# Fitting a minibinder to endoribonuclease YbeY

The binder covers a surface of endoribonuclease YbeY made of several strands, a neighboring helix and nearby loops, where aromatic and methionine side chains lie among polar and charged ones.

Target sequence: MKVNIFNQSDYASVDKKRINSLIRKVVKGEGFQLANLNIVITDNNYLKKLNKMFFKKNRPTNVISFNMDEVCEIYVSRDKVKDTKDLYYYIIHGLLHIIGYDHRNKEEVKIMENKCLKYLEYIK

Starting binder, a helical protein of 94 residues: MKYDDESFALFTQEALMVLGSAFSEFLEKNPEIDEEEARKLVKKLYKEVTDESGDEYRKFAKPIMLNVVKKFKENDGKANDKNYDILLKVIKEL

Here is the predicted structure of the unmutated complex.
Amino acid sequence: MKVNIFNQSDYASVDKKRINSLIRKVVKGEGFQLANLNIVITDNNYLKKLNKMFFKKNRPTNVISFNMDEVCEIYVSRDKVKDTKDLYYYIIHGLLHIIGYDHRNKEEVKIMENKCLKYLEYIK
Amino acid sequence: MKYDDESFALFTQEALMVLGSAFSEFLEKNPEIDEEEARKLVKKLYKEVTDESGDEYRKFAKPIMLNVVKKFKENDGKANDKNYDILLKVIKEL
């Protein structure tokens, strides 16, 4: 499993080793197999382009993820990150989407929120 | 590991944006897709992505193209499933 963390923002507090540990914890905990993951920390303007292009939606988004089989990508808006806890939450959220979780109904929302909080507790 | 990690991430990021933009524009301008026009587009985009990136990244181009179109299909609902199926067919035949 290869994880690349690409900080295209002014956010200085990116601990790549801790993020890698978090990703390995989630992947192992979910029994998921992942070959290549790219995490891009970018801004609202970039995510708005992706959101408009792929979702045709005019609403704010904190994280967008893509499962492209051999490579998966998670895009996080630095502008939505108040502290490292937000960054980790958005990464976990994006990774759970790649794994196959969704929030199409109330039960799926609860499951996804509980898993995000669970994995967030492993990282301090 | 044979890739420079930064170059790989930039390739996939740029490929996603280029392919997403091109497929989005094509779908918006063509309410009914002609298969031959779809082939011209797909071949052109494949060449653009692979020629600038080198042979080592070529194996990622087709999966990225497939999943870009799949993502559009998922988020568009059922408005025009035939168009997405034509694009997916043509990409699979690369």
């Amino acid at each position: 499993m290869k994880v690349n963390i690409f900080n295209q923002s002014d956010y200085a507090s990116v601990d790549k080793k801790r993020i890698n540990s978090l990703i390995r914890k989630v992947v192992k905990g979910e029994g998921f197999q992942l070959a290549n993951l790219n995490i891009v920390i970018t801004d609202n303007n970039y995510l708005k382009k992706l959101n408009k292009m792929f979702f045709k939606k005019n609403r704010p988004t904190n994280v967008i993820s893509f499962n492209m089989d051999e490579v998966c990508e998670i895009y996080v808006s630095r502008d939505k990150v108040k502290d490292t806890k937000d960054l980790y939450y958005y990464i976990i959220h994006g990774l759970l989407h790649i794994i196959g979780y969704d929030h199409r109904n109330k039960e799926e929302v609860k499951i996804m929120e509980n898993k995000c909080l669970k994995y967030l507790e492993y990282i301090k | 590991m044979k890739y420079d990690d930064e170059s790989f991430a930039l390739f996939t990021q740029e490929a996603l944006m280029v392919l997403g933009s091109a497929f989005s524009e094509f779908l918006e301008k063509n309410p009914e897709i002609d298969e031959e026009e779809a082939r011209k587009l797909v071949k052109k985009l494949y060449k653009e992505v692979t020629d600038e990136s080198g042979d080592e990244y070529r194996k990622f181009a087709k999966p990225i193209m497939l999943n870009v179109v799949k993502k559009f299909k998922e988020n568009d609902g059922k408005a025009n499933d035939k168009n997405y199926d034509i694009l997916l067919k043509v990409i699979k035949e690369l």

All structures and changes in binding described here are computed, and none has been checked by experiment. Each candidate is built on the best design so far, called the baseline, and compared with it. Substitutions always refer to the binder.

## Around the target's M68 loop and F54 helix

What does E6D/P63E/N67A/F72A do? Binder E6 rests on target F6, and binder P63 grazes target M68 and E70. Binder N67 hydrogen-bonds to target D69, while binder F72 covers target M53 and F54.

Prediction: The calculation disfavors this candidate, so the starting design remains the baseline. Binder E63 reaches target E70, but the D69 bond disappears and binder A72 only brushes target F54. Losing the aromatic ring is a plausible cost, though its effect is not isolated.

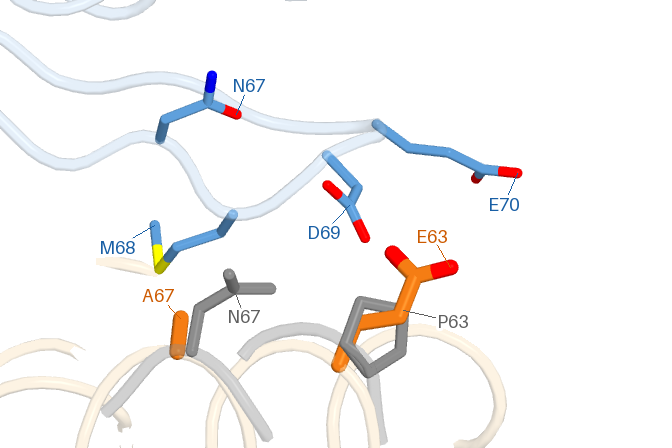
N67A and P63E near target N67, M68, D69 and E70, with old side chains gray, new ones orange and target residues blue. These views use one predicted model apiece and draw its polar contacts as dashes; the text counts only contacts that most of the models share.

How does G20L fare? This glycine in binder helix 1 lightly touches target M53 and F54.

Prediction: Predicted affinity is far lower, and glycine stays. The leucine presses against both residues, but binder L16 loses target F54 and binder K71 loses target F55. The helices probably sit too close here to admit a bulky side chain.

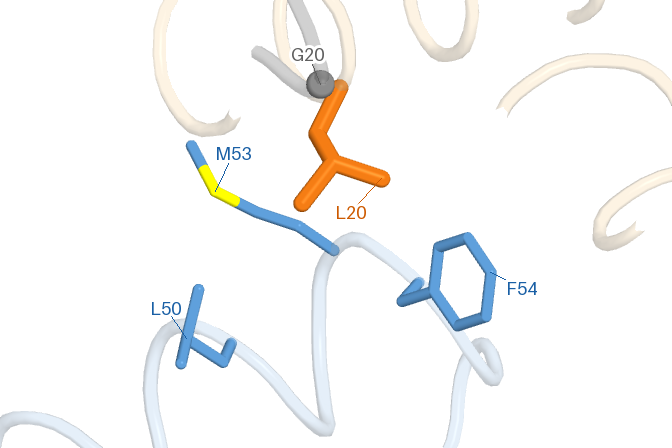
G20L beside target L50, M53 and F54.

What about N67A alone? In binder helix 3, the asparagine lies against target M68 and hydrogen-bonds to target D69.

Prediction: N67A is predicted to improve binding and enters the baseline. Alanine only skims target F66, N67 and M68. Elsewhere, binder T12 trades a hydrogen bond to target N38 for one to target Y75, and the backbone of binder Q13 bonds to target Y46. A smaller residue may let the whole binder settle more comfortably.

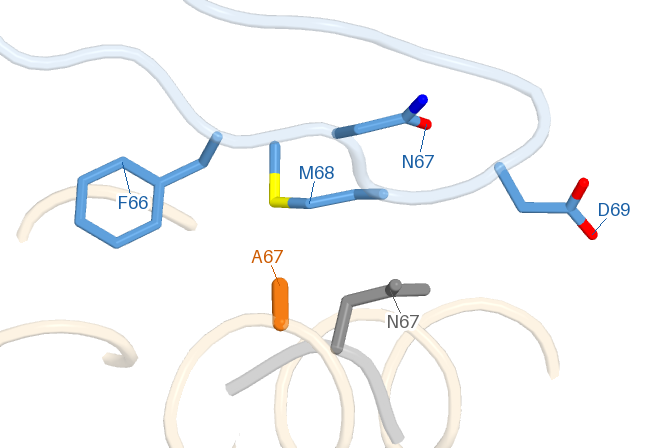
N67A beside target F66, N67, M68 and D69.

## The center of the interface and its flanks

What follows from A9S/T12I/M17L/S24F? Along binder helix 1, A9 meets target F6, T12 hydrogen-bonds to target E73 and Y75, M17 spans target Y46, K49, L50 and M53, and S24 grazes target M53.

Prediction: The candidate is superior by the score, and all four substitutions carry forward. Binder S9 now bonds to target E73, while binder I12 nestles against target M68, V71 and E73. Binder L17 keeps target Y46 and K49, and binder F24 covers target M53. Moving the polar role to position 9 may free position 12 for nonpolar packing, but no single substitution can be credited.

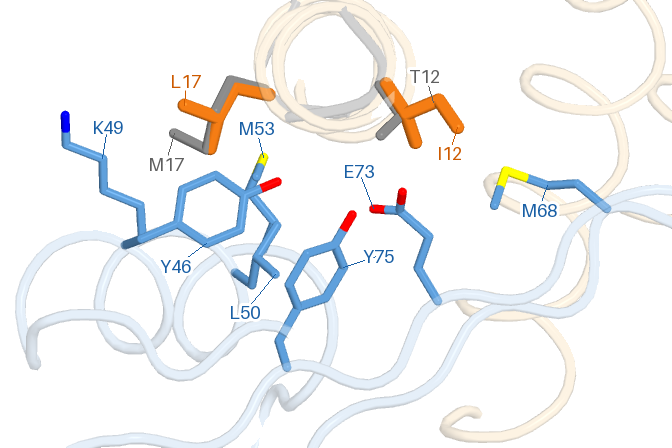
T12I and M17L among target Y46, K49, L50, M53, M68, E73 and Y75.

How does S9N/L16Y/P63L/I64V compare? Binder S9 bonds to target E73, binder L16 sits on target F66 and Y75, and binder P63 and I64 both contact target M68.

Prediction: Predicted affinity is lower, and the baseline stands. Binder N9 bonds to target Q8 instead, binder Y16 takes up target E73, and binder V64 hardly reaches target M68. Binder D5 also loses its salt bridge to target K2. The larger side chains on helix 1 may displace its beginning.

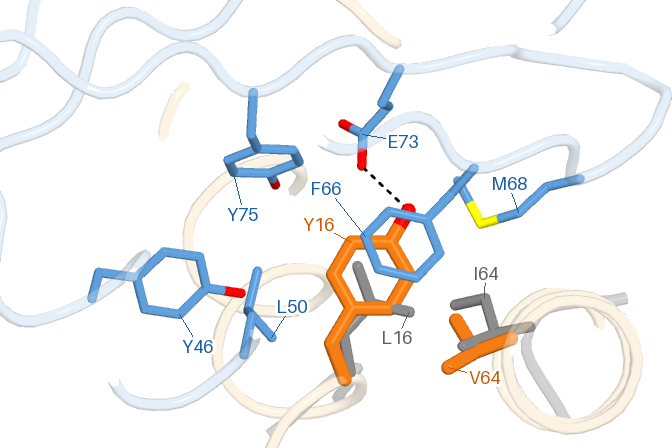
L16Y and I64V near target F66, M68, E73 and Y75.

What does P63N change? The proline, in binder helix 3, leans on target M68.

Prediction: The substitution is predicted to be tolerated, with no clear gain, and is not kept. Asparagine adds a hydrogen bond to the backbone of target M68, while binder F8 and I12 lose their packing against target V71. These effects may cancel.

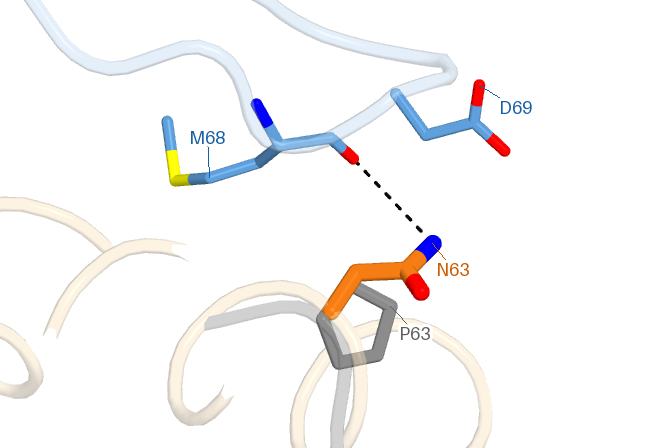
P63N beside target M68 and D69.

What happens with E6N/Q13L/L16V/F72Y? All four binder residues meet aromatic rings: E6 touches target F6, Q13 target Y46 and Y75, L16 target F66 and Y75, and F72 target F54.

Prediction: The calculation strongly disfavors this candidate, and it is dropped. The binder cannot be placed reliably on the target, so there are no new contacts to interpret. Reshaping central positions 13 and 16 together is one possible cause.

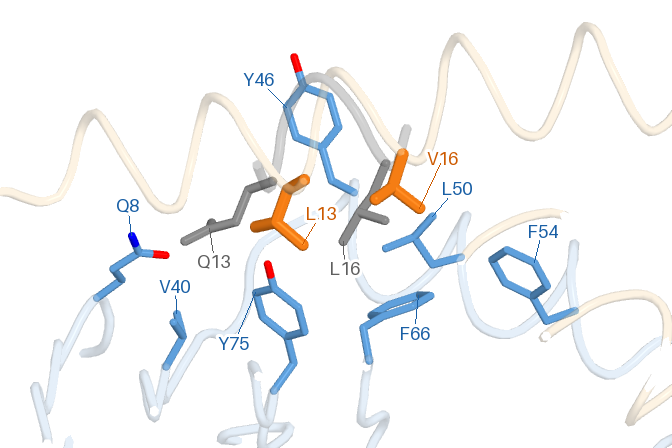
Q13L and L16V with target Q8, Y46, F54, F66 and Y75.

Does S21K make a difference? Binder S21 sits at the rim, just reaching target M53.

Prediction: Predicted affinity is about the same, so serine remains. Lysine makes equally faint contact, suggesting that this side chain mostly faces solvent.

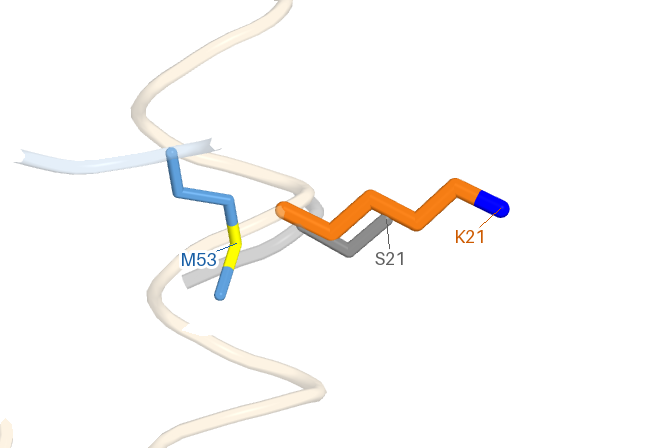
S21K beside target M53.

What is the effect of K71P? In binder helix 3, K71 lies across target F54 and F66 and hydrogen-bonds to the backbone of target S65.

Prediction: K71P is predicted to impair binding and is set aside. Proline touches target F54 and F55 but gives up F66 and the hydrogen bond. It lacks lysine's reach and, having no backbone NH, may also distort the helix.

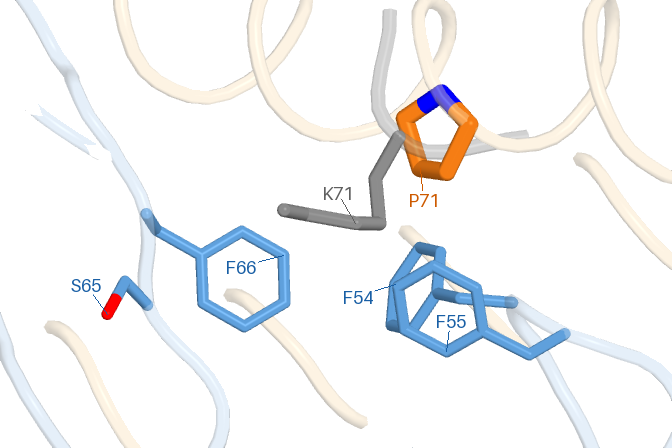
K71P among target F54, F55, S65 and F66.

How does A67S fare? Binder A67 makes only glancing contact with target F66, N67 and M68.

Prediction: The two designs are level by the score, and alanine stays. Serine skims the same residues, consistent with small size mattering more than polarity here.

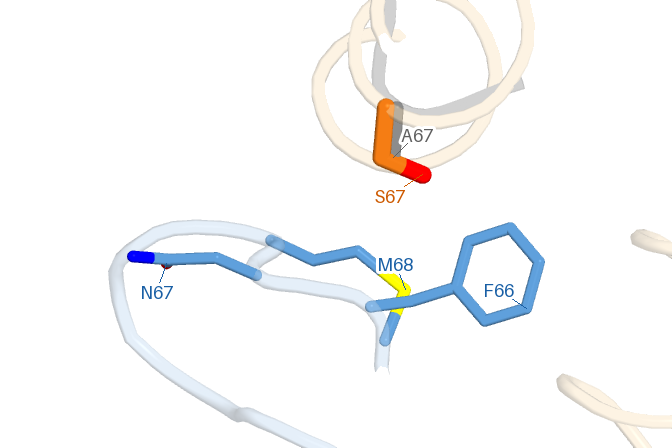
A67S beside target F66, N67 and M68.

What does L16K do? Binder L16 rests against the rings of target F66 and Y75.

Prediction: Predicted affinity is lower, so leucine is retained. Lysine keeps both contacts, hydrogen-bonds to target Y46 and Y75, and forms a salt bridge with target E73. However, binder S9 loses its bond to E73, and binder I12 loses its packing on target V71 and E73. The new bonds probably do not repay that disruption and the cost of taking a charge out of water.

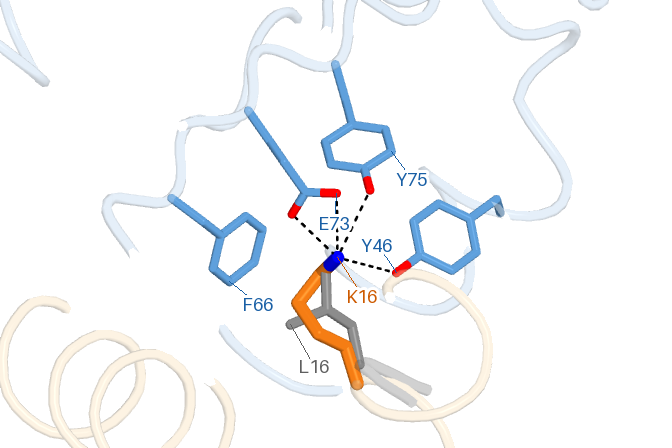
L16K among target Y46, F66, E73 and Y75.

## The target's strands and the rim

What comes of D5P/F24S/F60Y/N75H? Binder D5 forms a salt bridge with target K2, while binder F24, F60 and N75 touch target M53, V71 and F55, respectively.

Prediction: The calculation has no clear preference, and the baseline is unchanged. Binder P5 lies on target N4 and F6 without the salt bridge, and binder S24 only brushes target M53 and K56. Binder Y60 and H75 keep the existing partners. Opposing effects could be hidden within the group.

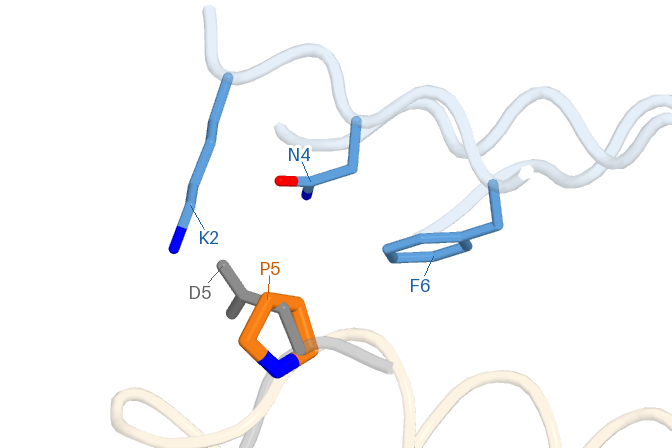
D5P beside target K2, N4 and F6.

How does A15V/S21K/P63N/N83S compare? Binder A15 and N83 have no lasting target contact, binder S21 grazes target M53, and binder P63 leans on target M68.

Prediction: The combination is predicted to be advantageous and becomes the baseline. Binder N63 again bonds to the backbone of target M68, binder K21 stays peripheral, and binder V15 and S83 remain off the interface. Since S21K and P63N are each neutral alone, the contacts do not explain the gain. An effect on the binder's own fold is possible.

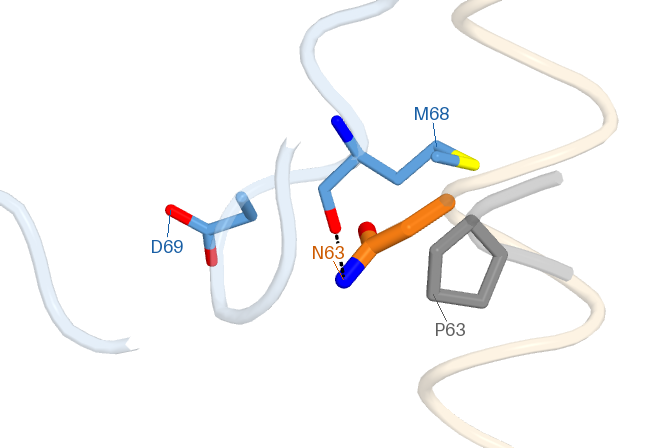
P63N with target M68 and D69.

What happens with S9H/L10K/F72I/D85K? Binder S9 meets target F6 and E73, binder L10 grazes target Q8, and binder F72 covers target F54. Binder D85 has no regular partner on the target.

Prediction: This candidate is far inferior by the score and is discarded. Binder H9 adds contacts with target V40 and Q8, binder I72 still meets target F54, and neither lysine engages the target. Binder D5 loses target K2 and N4. The K2 bridge also breaks in the candidate containing S9N, so bulk at position 9 may push the start of helix 1 aside.

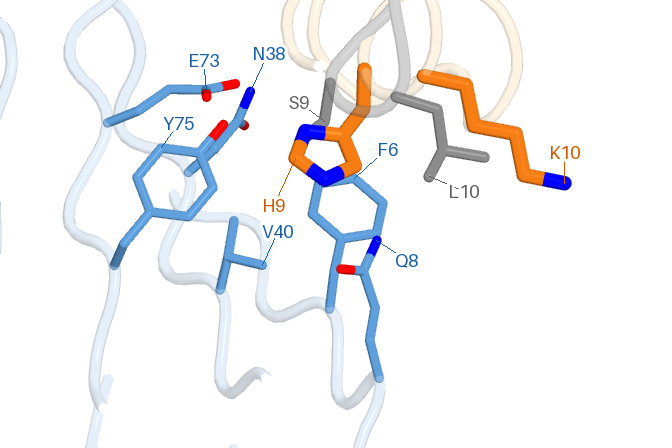
S9H and L10K near target F6, Q8, V40 and E73.

What does E52N/K59R/F60Y/F72Y do? Binder E52 is off the interface, binder K59 pairs with target E70, and binder F60 and F72 rest on target V71 and F54, respectively.

Prediction: The set is predicted to impair binding and is not adopted. Binder R59 preserves the salt bridge, both tyrosines keep their partners, and binder Y72 adds target M53. These contacts offer no clear reason for the decline.

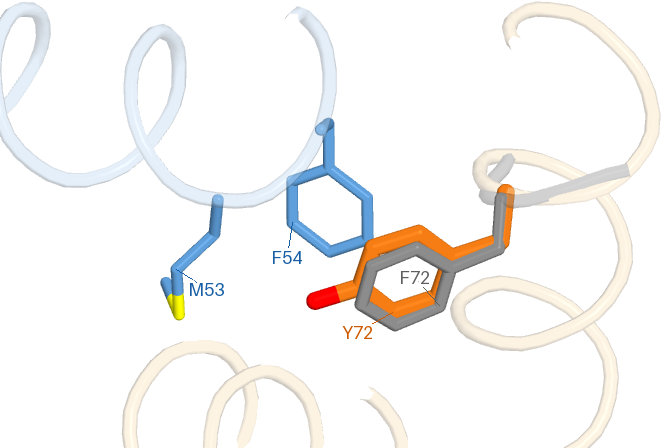
F72Y beside target M53 and F54.

What about D5P by itself? Binder D5 has a salt bridge to target K2 and a hydrogen bond to target N4.

Prediction: Predicted affinity is lower, and aspartate stays. Proline makes neither bond and only skims target N4 and F6, while binder I12 loses target V71. The polar contacts probably help, and the different surrounding sequence may have masked their loss in the earlier D5P combination.

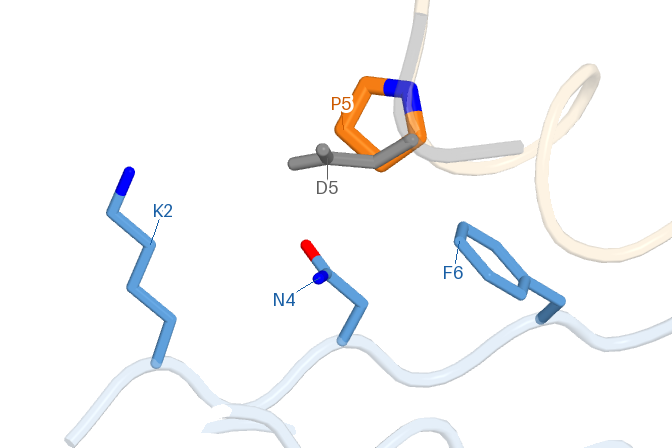
D5P with target K2, N4 and F6.

How does L10R/Q13A/A67Y/E74R fare? Binder Q13 hydrogen-bonds to target Q8 and lies against target Y46 and Y75. Binder L10, A67 and E74 lightly touch the target at Q8, F66 to M68, and R104, respectively.

Prediction: The candidate is predicted to be severely damaging, so the baseline holds. Binder A13 keeps only a backbone bond to target Y46, while binder Y67 presses into target F66, N67 and M68. The binder shifts, and its D5 loses target K2 and N4. A gap at position 13 and crowding at 67 could both contribute.

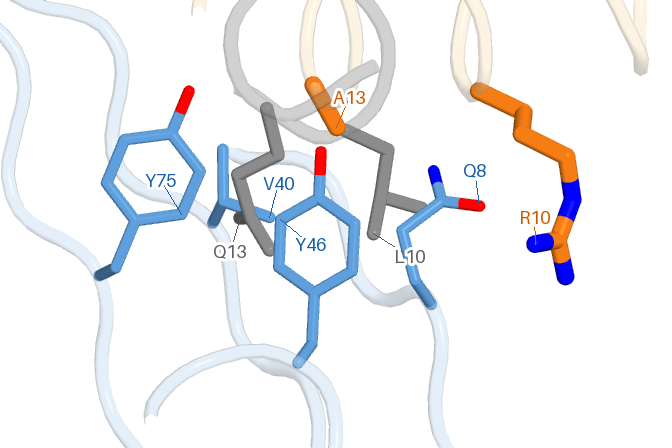
Q13A and L10R near target Q8, V40, Y46 and Y75, with the old binder laid onto the new pose.

Does K73R make a difference? Binder K73, in helix 3, has no persistent contact with the target.

Prediction: Predicted affinity is essentially unchanged, and lysine remains. Arginine also stays clear of the target and keeps the same charge, which likely explains the tie.

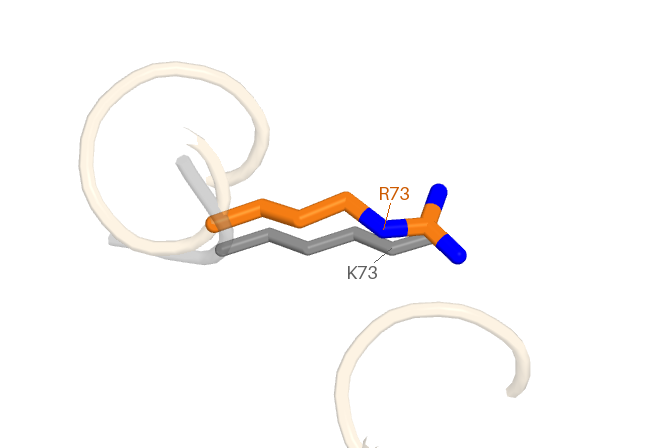
K73R, with no target residue close enough to be drawn.

What does the charge reversal K21E do? Binder K21 just reaches target M53.

Prediction: K21E is predicted to be tolerated without benefit and is not carried forward. Glutamate rests more fully on target M53, yet the similar results for serine, lysine and glutamate suggest that charge matters little here.

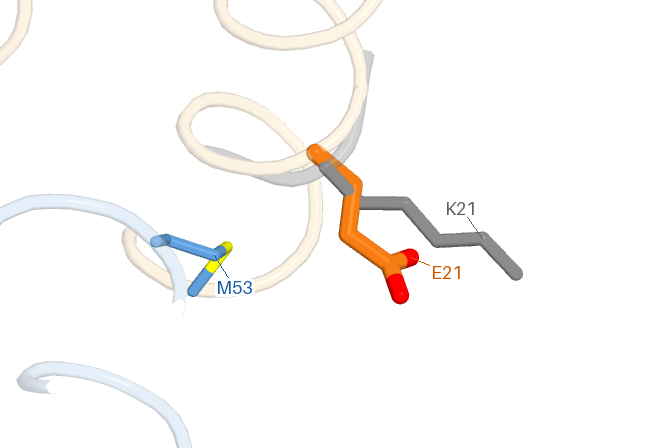
K21E beside target M53.

## The whole interface

The best design carries A9S/T12I/A15V/M17L/S21K/S24F/P63N/N67A/N83S. Its interface is modelled with confidence, and its predicted affinity is far higher than that of the starting binder.

Final sequence: MKYDDESFSLFIQEVLLVLGKAFFEFLEKNPEIDEEEARKLVKKLYKEVTDESGDEYRKFAKNIMLAVVKKFKENDGKANDKSYDILLKVIKEL

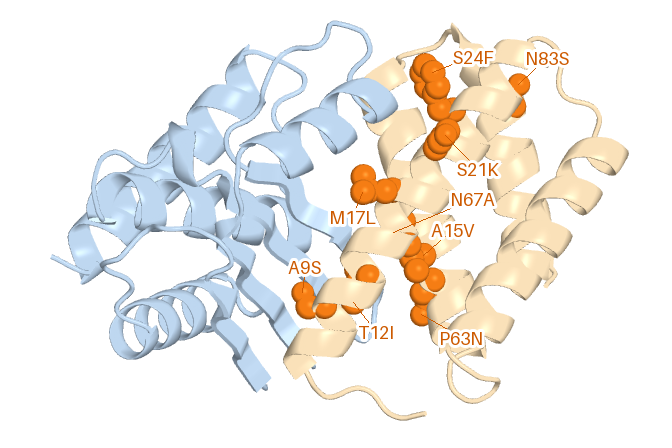
The final complex, with the target pale blue, the binder pale orange and side chains that differ from the start as orange spheres.

The predictions favor an interface carried by two binder helices. In helix 1, nonpolar I12 covers target M68 and V71, L16 covers target F66 and Y75, and L17 meets target Y46 and K49. Polar side chains on the same helix supply specific bonds: acidic D5 to target K2 and N4, small S9 to target E73, and Q13 to target Q8. Several of these preferences rest only on grouped substitutions.

In helix 3, the favored design places N63 and I64 against target M68, nonpolar V68 and F72 against target F54, and the long K71 across target F54 and F66 to the backbone of S65. Binder K59 and D76 add salt bridges to target E70 and K56.

The calculations also favor leaving room, with glycine at binder position 20 and alanine or serine at 67, whereas positions 21 and 73 accept the alternatives tried. They argue against bulk at 20 and probably at 9, a positive charge at 16, and proline at 71 or, as a lone substitution, at 5. On this surface, added contacts often come with lower predicted affinity when they dislodge existing ones.